# Mutating a minibinder against a SnoaL-like protein

The starting design is a 71-residue minibinder with three helices. Its first helix lies along the target, a SnoaL-like domain-containing protein from Betaproteobacteria, and the other two add flanking contacts. All structures and binding effects are computed, and none has been tested experimentally.

Target: MTLDQLICFYNDFAPDSVARFPEFYSADAYFKDPFNEVRGITAIQRIFTHMFGQVAEPRFVVTEKVVDQHGAMLVWEFYFRVRLWGKGKAQVMRGVSHLRFDAEGKVNYHRDYWDTGEELYMKLPGLGTLMRGLRRVLAA

Starting design: SDLSEAAAFILLQAANSNNDSDDIIRFLRAAGYEVLRLAREYGDTEDGEAYYRLGRALLDAAERKYRRRRQ

Folding the sequences together gives this model.
């Protein structure tokens, strides 16, 4: 498997991609994101099955890569709408995936870094107002 | 004062995560109640219905996590 093939898999990422994870990931792959830390393809597939259930028109776009002999860092944008609204408004989330590969070229380590803070704290009125106030006081 | 759809997505990732700590349970409950307050404020509108579904999802997730933690 090549990194370019993996990037194509991510750029075409859709609900039916979840069944294809074994083509790119080792059976015991480690996955971590801001809310999850799991091992094994089945656990990884559940994370993405749940995510696809909550969004419409998902589109993952890899915009940059940094690669060495030990792994890759992929910079990406994730475009989506939230299903809770009928039509919904187009959203974008930006992040980085840190990947490492086994001897057969399959992903055995995947860690996603994406921001959870500003949207939650700024937009949930009770929680966001409190956190905005604290930010200003602490930053002074 | 609108809860953004990006924030709803983030809340749903927290709700569906494998994290069952007391901290996330407390967060989901607090967020769920606040979102339900927004649902009542918006009433019988598309936004109000979406907020209601979201708030219920957050509270239900907190309850499921609580039950798993106590097993």
């Amino acid at each position: 498997m090549t990194l370019d093939q993996l990037i194509c898999f991510y750029n075409d990422f859709a609900p039916d991609s979840v069944a294809r994870f074994p083509e790119f990931y080792s059976a015991d792959a480690y996955f971590k994101d801001p809310f999850n830390e799991v091992r094994g393809i089945t656990a990884i597939q559940r994370i993405f099955t749940h995510m696809f259930g909550q969004v419409a028109e998902p589109r993952f776009v890899v915009t940059e890569k940094v690669v060495d002999q030990h792994g890759a860092m992929l910079v990406w944008e994730f475009y989506f709408r939230v299903r809770l609204w009928g039509k919904g408004k187009a959203q974008v989330m930006r992040g980085v995936s840190h990947l490492r590969f086994d001897a057969e070229g399959k992903v055995n380590y995947h860690r996603d870094y994406w921001d959870t803070g500003e949207e939650l704290y700024m937009k949930l009125p009770g929680l966001g107002t409190l956190m905005r106030g604290l930010r200003r006081v602490l930053a002074a | 004062s609108d809860l953004s759809e990006a924030a709803a997505f983030i809340l749903l990732q927290a709700a569906n995560s494998n994290n069952d700590s007391d901290d996330i349970i407390r967060f989901l409950r607090a967020a769920g109640y606040e979102v339900l307050r927004l649902a009542r404020e918006y009433g019988d509108t598309e936004d109000g219905e979406a907020y209601y579904r979201l708030g219920r999802a957050l509270l239900d997730a907190a309850e499921r996590k609580y039950r798993r933690r106590r097993q």

Every mutation is in the binder. Each variant is made from and compared with the working design, the best so far, and replaces it only if predicted to be better.

## 1. E5->Q and Q13->F

In helix 1, E5 touches target V82, W85, G88, K89 and Q91, while Q13 touches target F35 and W114. Does this variant match the working design?

Prediction: Yes, and far surpasses it. Both mutations carry forward.

Q5 keeps the hydrogen bond to target K89's backbone. F13 additionally reaches target D33, I47 and M51, plausibly filling a largely hydrophobic pocket. Elsewhere, binder D23 gains a salt bridge with target R136. Neither mutation can be credited alone.

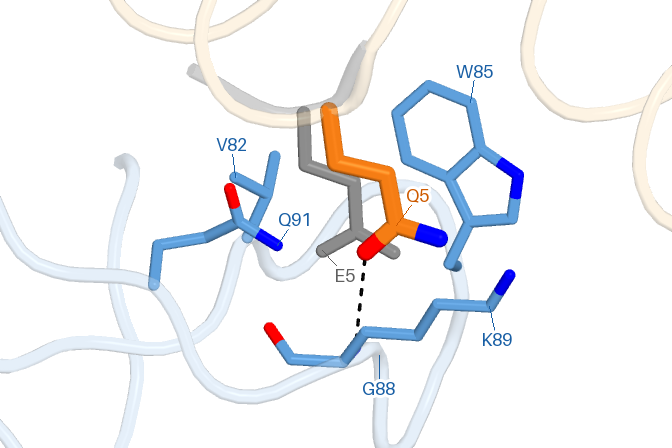
E5->Q near target W85, K89 and Q91, with the old side chain gray, the new one orange and target residues blue. Throughout, dashed lines are the polar contacts of just the one model drawn; the discussion ignores those that don't recur across predictions.

## 2. F13->I and E46->L

F13 contacts target D33, F35, I47, M51 and W114. E46, in helix 3, rests on target W85. Does affinity improve?

Prediction: No, it holds about steady.

I13 retains only target F35 and W114, and L46 stays on W85. A smaller hydrophobic side chain may suffice at 13, at least alongside L46.

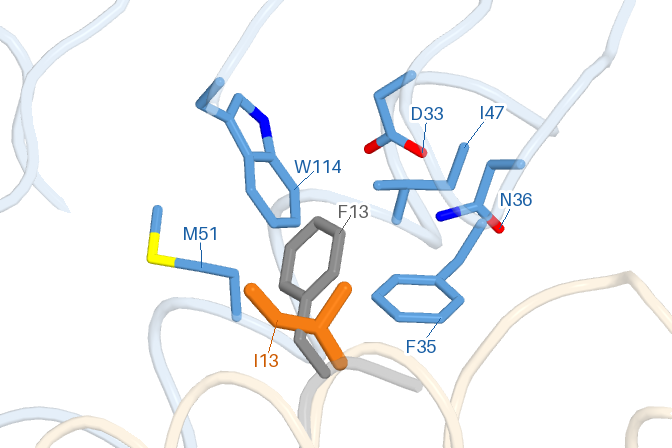
F13->I near target F35, I47, M51 and W114.

## 3. Q5->F

Q5 lies against target W85, K89 and Q91 and hydrogen-bonds to K89's backbone. Is binding stronger or weaker with phenylalanine?

Prediction: Much weaker.

No reliable binding arrangement emerges. The ring cannot make glutamine's side-chain hydrogen bonds and may be too bulky here.

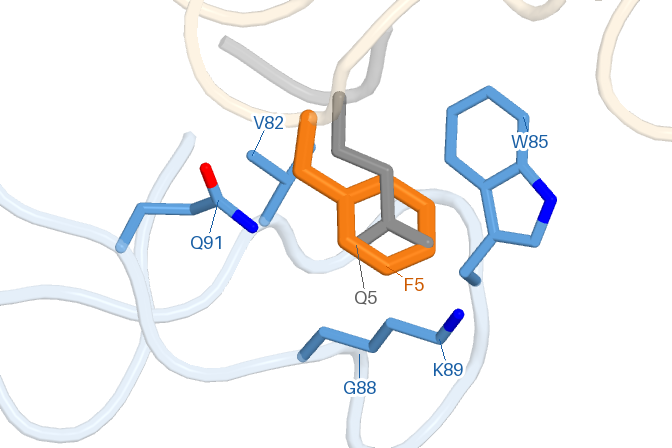
Q5->F near target W85, K89 and Q91.

## 4. L3->Y and A8->F

L3, in the opening loop, touches target L124. A8, in helix 1, touches target W85. Does this pair raise, lower or preserve binding?

Prediction: It lowers it sharply.

Y3 only grazes target K123. F8 still meets target W85, but binder A50 loses target L84. Either the lost leucine contact or crowding near W85 could be responsible.

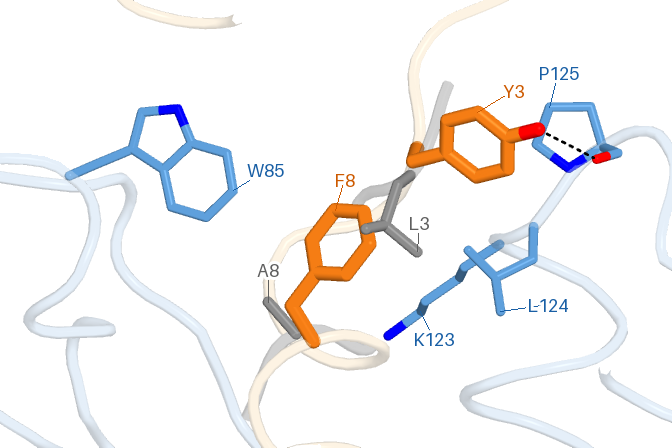
L3->Y and A8->F near target W85, K123 and L124.

## 5. A8->M and D23->N

A8 sits against target W85. D23, in helix 2, touches target V137 and forms a salt bridge with R136. Would these mutations strengthen binding?

Prediction: No, it would weaken greatly.

The binder's placement becomes uncertain. Neutral asparagine cannot form the salt bridge, and methionine, like phenylalanine, may overfill position 8. The effects cannot be separated.

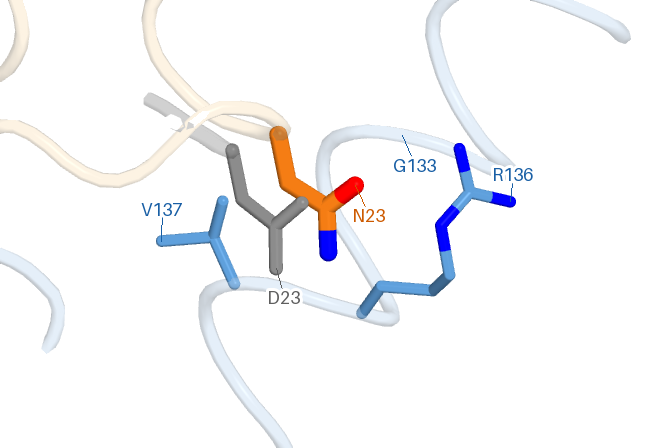
D23->N near target R136 and V137.

## 6. Q5->F and A7->F

Q5 hydrogen-bonds to target K89's backbone, while A7, also in helix 1, brushes target E119, L120 and L124. Is this variant at least as good as the working design?

Prediction: No, it falls far short.

The complex cannot be modelled with confidence. Q5->F does this alone, so little is learned about position 7.

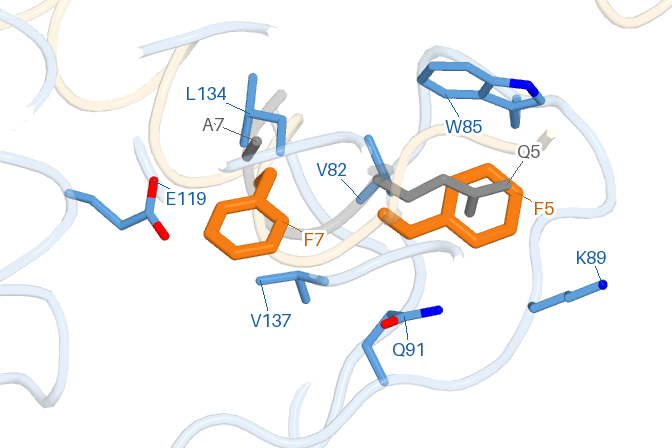
Q5->F and A7->F near target W85, Q91 and E119.

## 7. I24->T

I24, in helix 2, rests against target V137. Does the smaller, more polar threonine improve affinity?

Prediction: No, it is about unchanged.

T24 makes only glancing contact with target V137, suggesting that this hydrophobic contact contributes little.

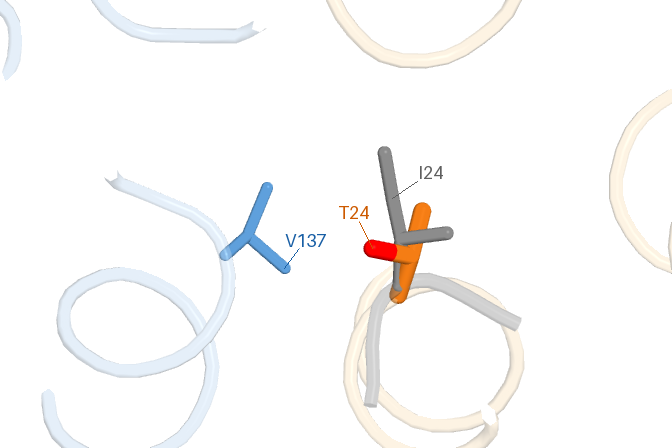
I24->T beside target V137.

## 8. S4->E and L11->I

S4, in the opening loop, touches target K123. L11, in helix 1, lightly contacts target L120. Is the variant's binding stronger or weaker?

Prediction: Far weaker.

The model finds no convincing placement. Glutamate might be repelled by nearby target E119, and isoleucine suits helices less well than leucine, but the cause is unresolved.

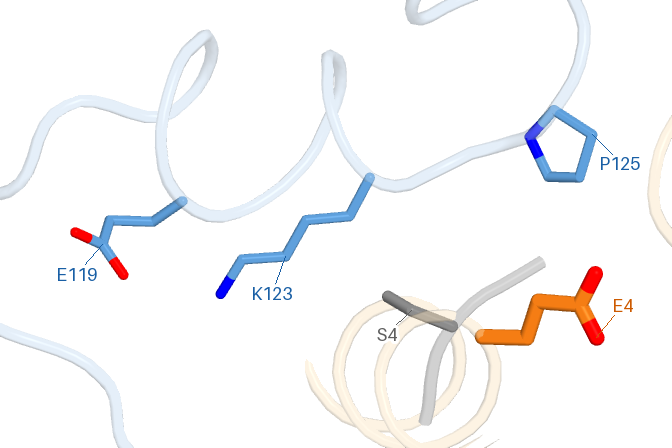
S4->E near target E119 and K123.

## 9. E46->L

E46 lies against target W85. Does leucine, on its own, raise, lower or preserve binding?

Prediction: It roughly preserves it.

L46 keeps that contact, so position 46 seems to accept charged or hydrophobic side chains. This also suggests that F13->I in variant 2 is close to neutral.

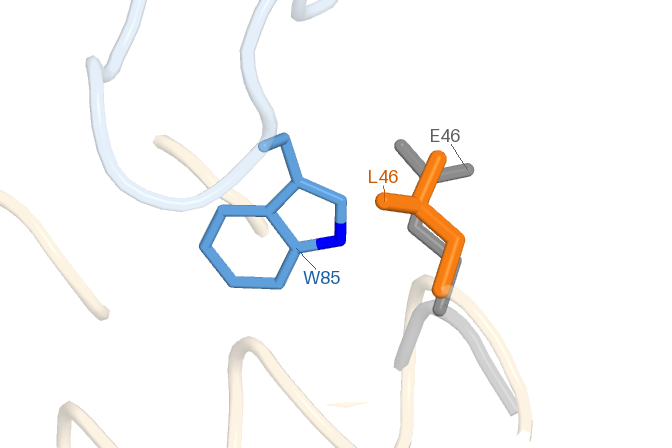
E46->L beside target W85.

## 10. L12->A and S17->Q

L12, in helix 1, contacts target Q54 and L84. S17, in the following loop, touches target F35. Would binding get stronger?

Prediction: No, it would be much weaker.

The modelled arrangement is unreliable. Alanine removes hydrophobic surface, while glutamine may crowd target F35, and either could account for the loss.

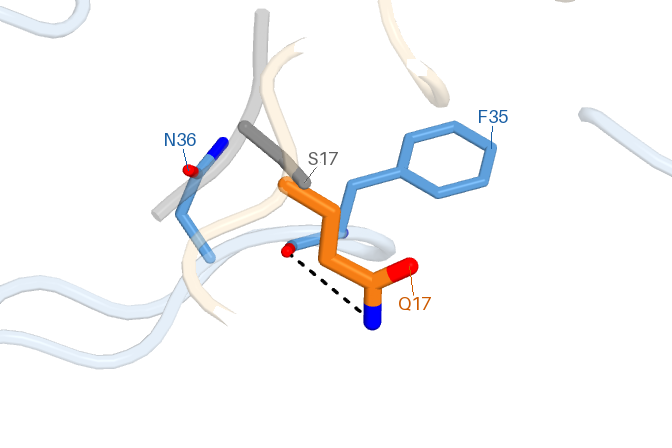
S17->Q near target F35 and N36.

## 11. A14->P

A14, late in helix 1, sits against target F35. Does the proline variant measure up to the working design?

Prediction: No, it falls well short.

No dependable bound structure appears. Proline lacks the backbone NH needed for helical hydrogen bonding and probably distorts the main binding helix.

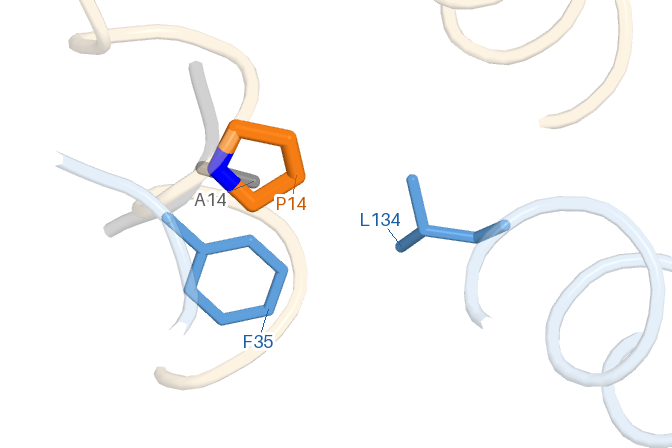
A14->P near target F35 and L134.

## 12. A6->L and R53->Q

A6, in helix 1, hydrogen-bonds through its backbone to target Q91. R53, in helix 3, touches target L84 and hydrogen-bonds to its backbone. Does affinity improve?

Prediction: Yes, it improves. Both mutations carry forward.

L6 keeps its hydrogen bond and adds contact with target F80 and E119, while Q53 scarcely reaches target L84. Leucine's extra packing is a plausible cause, though it is not tested alone.

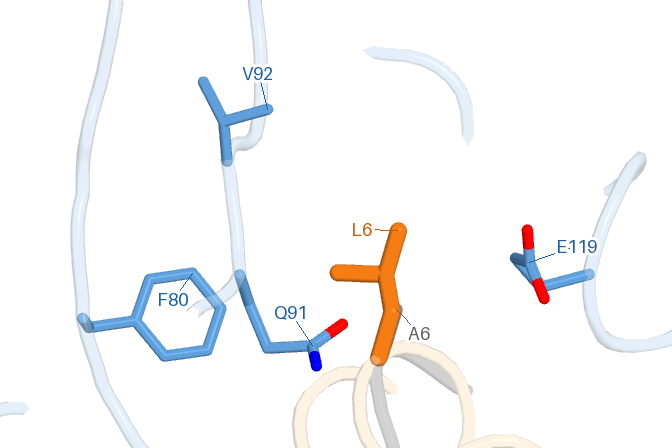
A6->L near target F80, Q91 and E119.

## 13. Q5->P and F13->Q

Q5 hydrogen-bonds to target K89's backbone, and F13 occupies the pocket around target F35, I47, M51 and W114. Stronger binding, or weaker?

Prediction: Weaker.

P5 touches target V82, W85 and Q91 but loses the hydrogen bond. Q13 gains one to target Q54 while giving up D33, I47 and M51. Since I13 tolerates losing those same contacts, any cost at 13 more likely reflects polarity. Proline may also contribute.

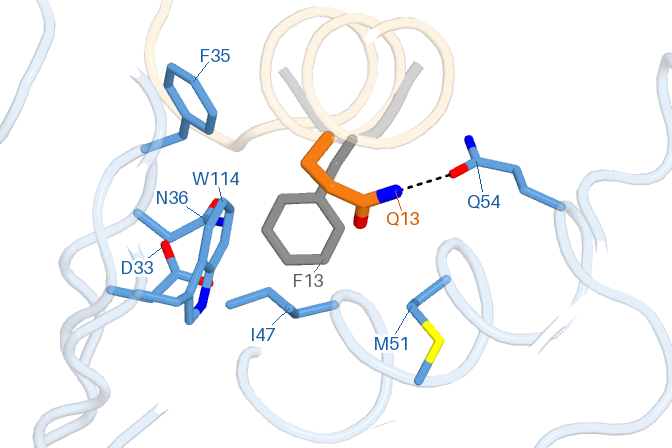
F13->Q near target F35, Q54 and W114.

## 14. F9->H and A50->D

F9, in helix 1, nestles among target M51, V55, F78, F80 and M93. A50, in helix 3, touches target L84 and W85. Is binding raised, lowered or preserved?

Prediction: It is lowered greatly.

The binder has no well-defined position on the target. Both mutations bring polar groups to hydrophobic surfaces, where shedding water is probably costly, so either may be responsible.

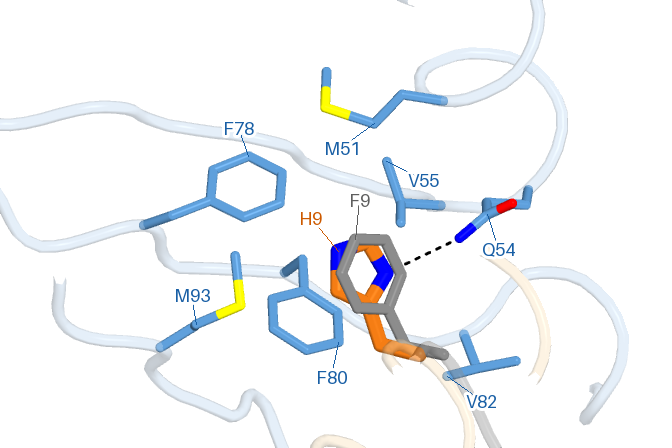
F9->H near target M51, F78, F80 and M93.

## 15. N18->E

N18, in the loop after helix 1, touches target V38 and hydrogen-bonds with N36 and E37's backbone. Would glutamate strengthen binding?

Prediction: Yes, it would. The mutation carries forward.

E18 loses the bond to target E37 but keeps its backbone bond to N36, reaches I47 and forms a salt bridge with R46. The longer, negative side chain probably helps by pairing with that arginine.

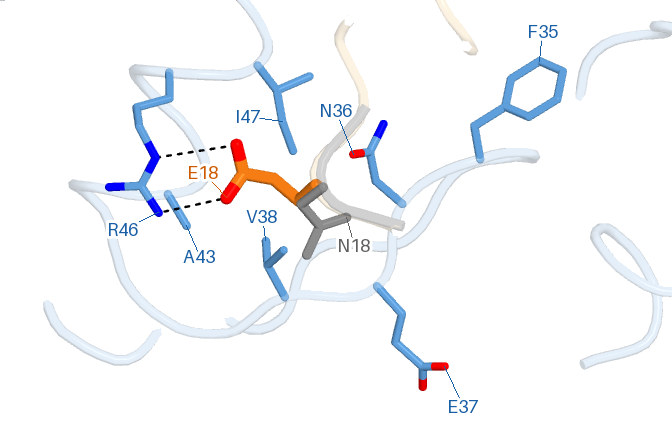
N18->E near target N36, V38, R46 and I47.

## 16. L11->E and E18->K

L11 rests on target L120, and E18 pairs with target R46. Does this variant equal the working design?

Prediction: No, it falls far below it.

No trustworthy complex results. Lysine would face a like charge, and glutamate would put a charge against a leucine. Either mismatch could explain the drop.

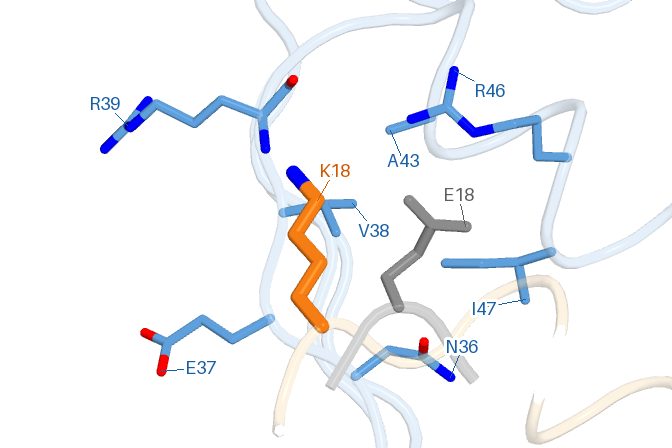
E18->K, laid onto the working design's pose, near target V38 and R46.

## 17. F9->W and R37->A

F9 contacts target M51, Q54, V55, F78, F80 and M93. R37, in helix 2, has no lasting target contact. Does affinity improve?

Prediction: No, it stays about level.

W9 loses target M51 and F78, gains W114 and hydrogen-bonds to Q54, while A37 stays clear of the target. The pocket appears to accept either large aromatic.

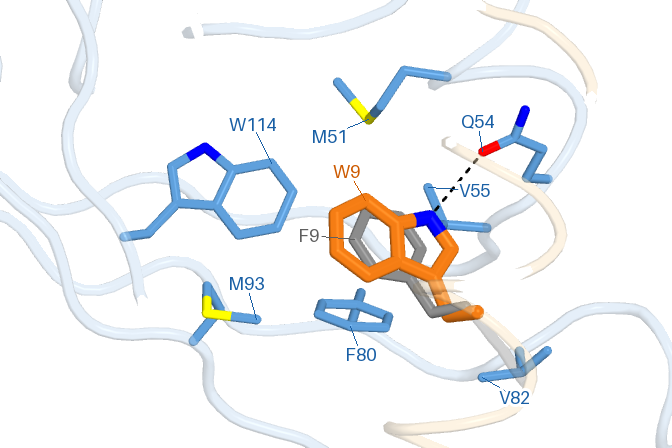
F9->W near target Q54, F80, M93 and W114.

## What this target wants

The best design overall is variant 15, carrying E5->Q, A6->L, Q13->F, N18->E and R53->Q. It is predicted to bind far better than the start, with a confidently modelled interface.

Final design: SDLSQLAAFILLFAANSENDSDDIIRFLRAAGYEVLRLAREYGDTEDGEAYYQLGRALLDAAERKYRRRRQ

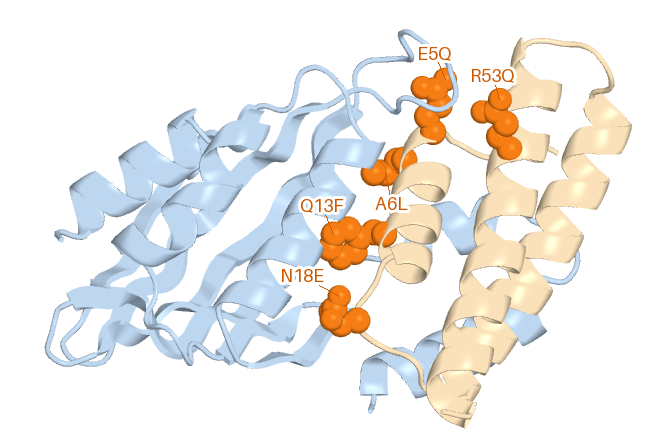
The final complex, with the target pale blue, the binder pale orange and side chains that differ from the start as orange spheres.

The predictions favor an intact first helix with hydrophobic anchors: phenylalanine or tryptophan at binder position 9, facing target F80 and M93, and phenylalanine or isoleucine at 13, facing target F35 and W114. Leucines at 6, 11 and 12 and alanines at 8 and 50 seem worth keeping, though that evidence comes from paired mutations.

Around this core, they favor glutamine at binder position 5 for target K89's backbone, glutamate at 18 for target R46 and, less certainly, aspartate at 23 for target R136. Binder positions 24 and 46 tolerate the changes tried.

They most clearly disfavor phenylalanine at 5 and proline at 14. Paired mutations also caution against bulk at 8, polar groups at 9, 11, 13 or 50, and positive charge at 18.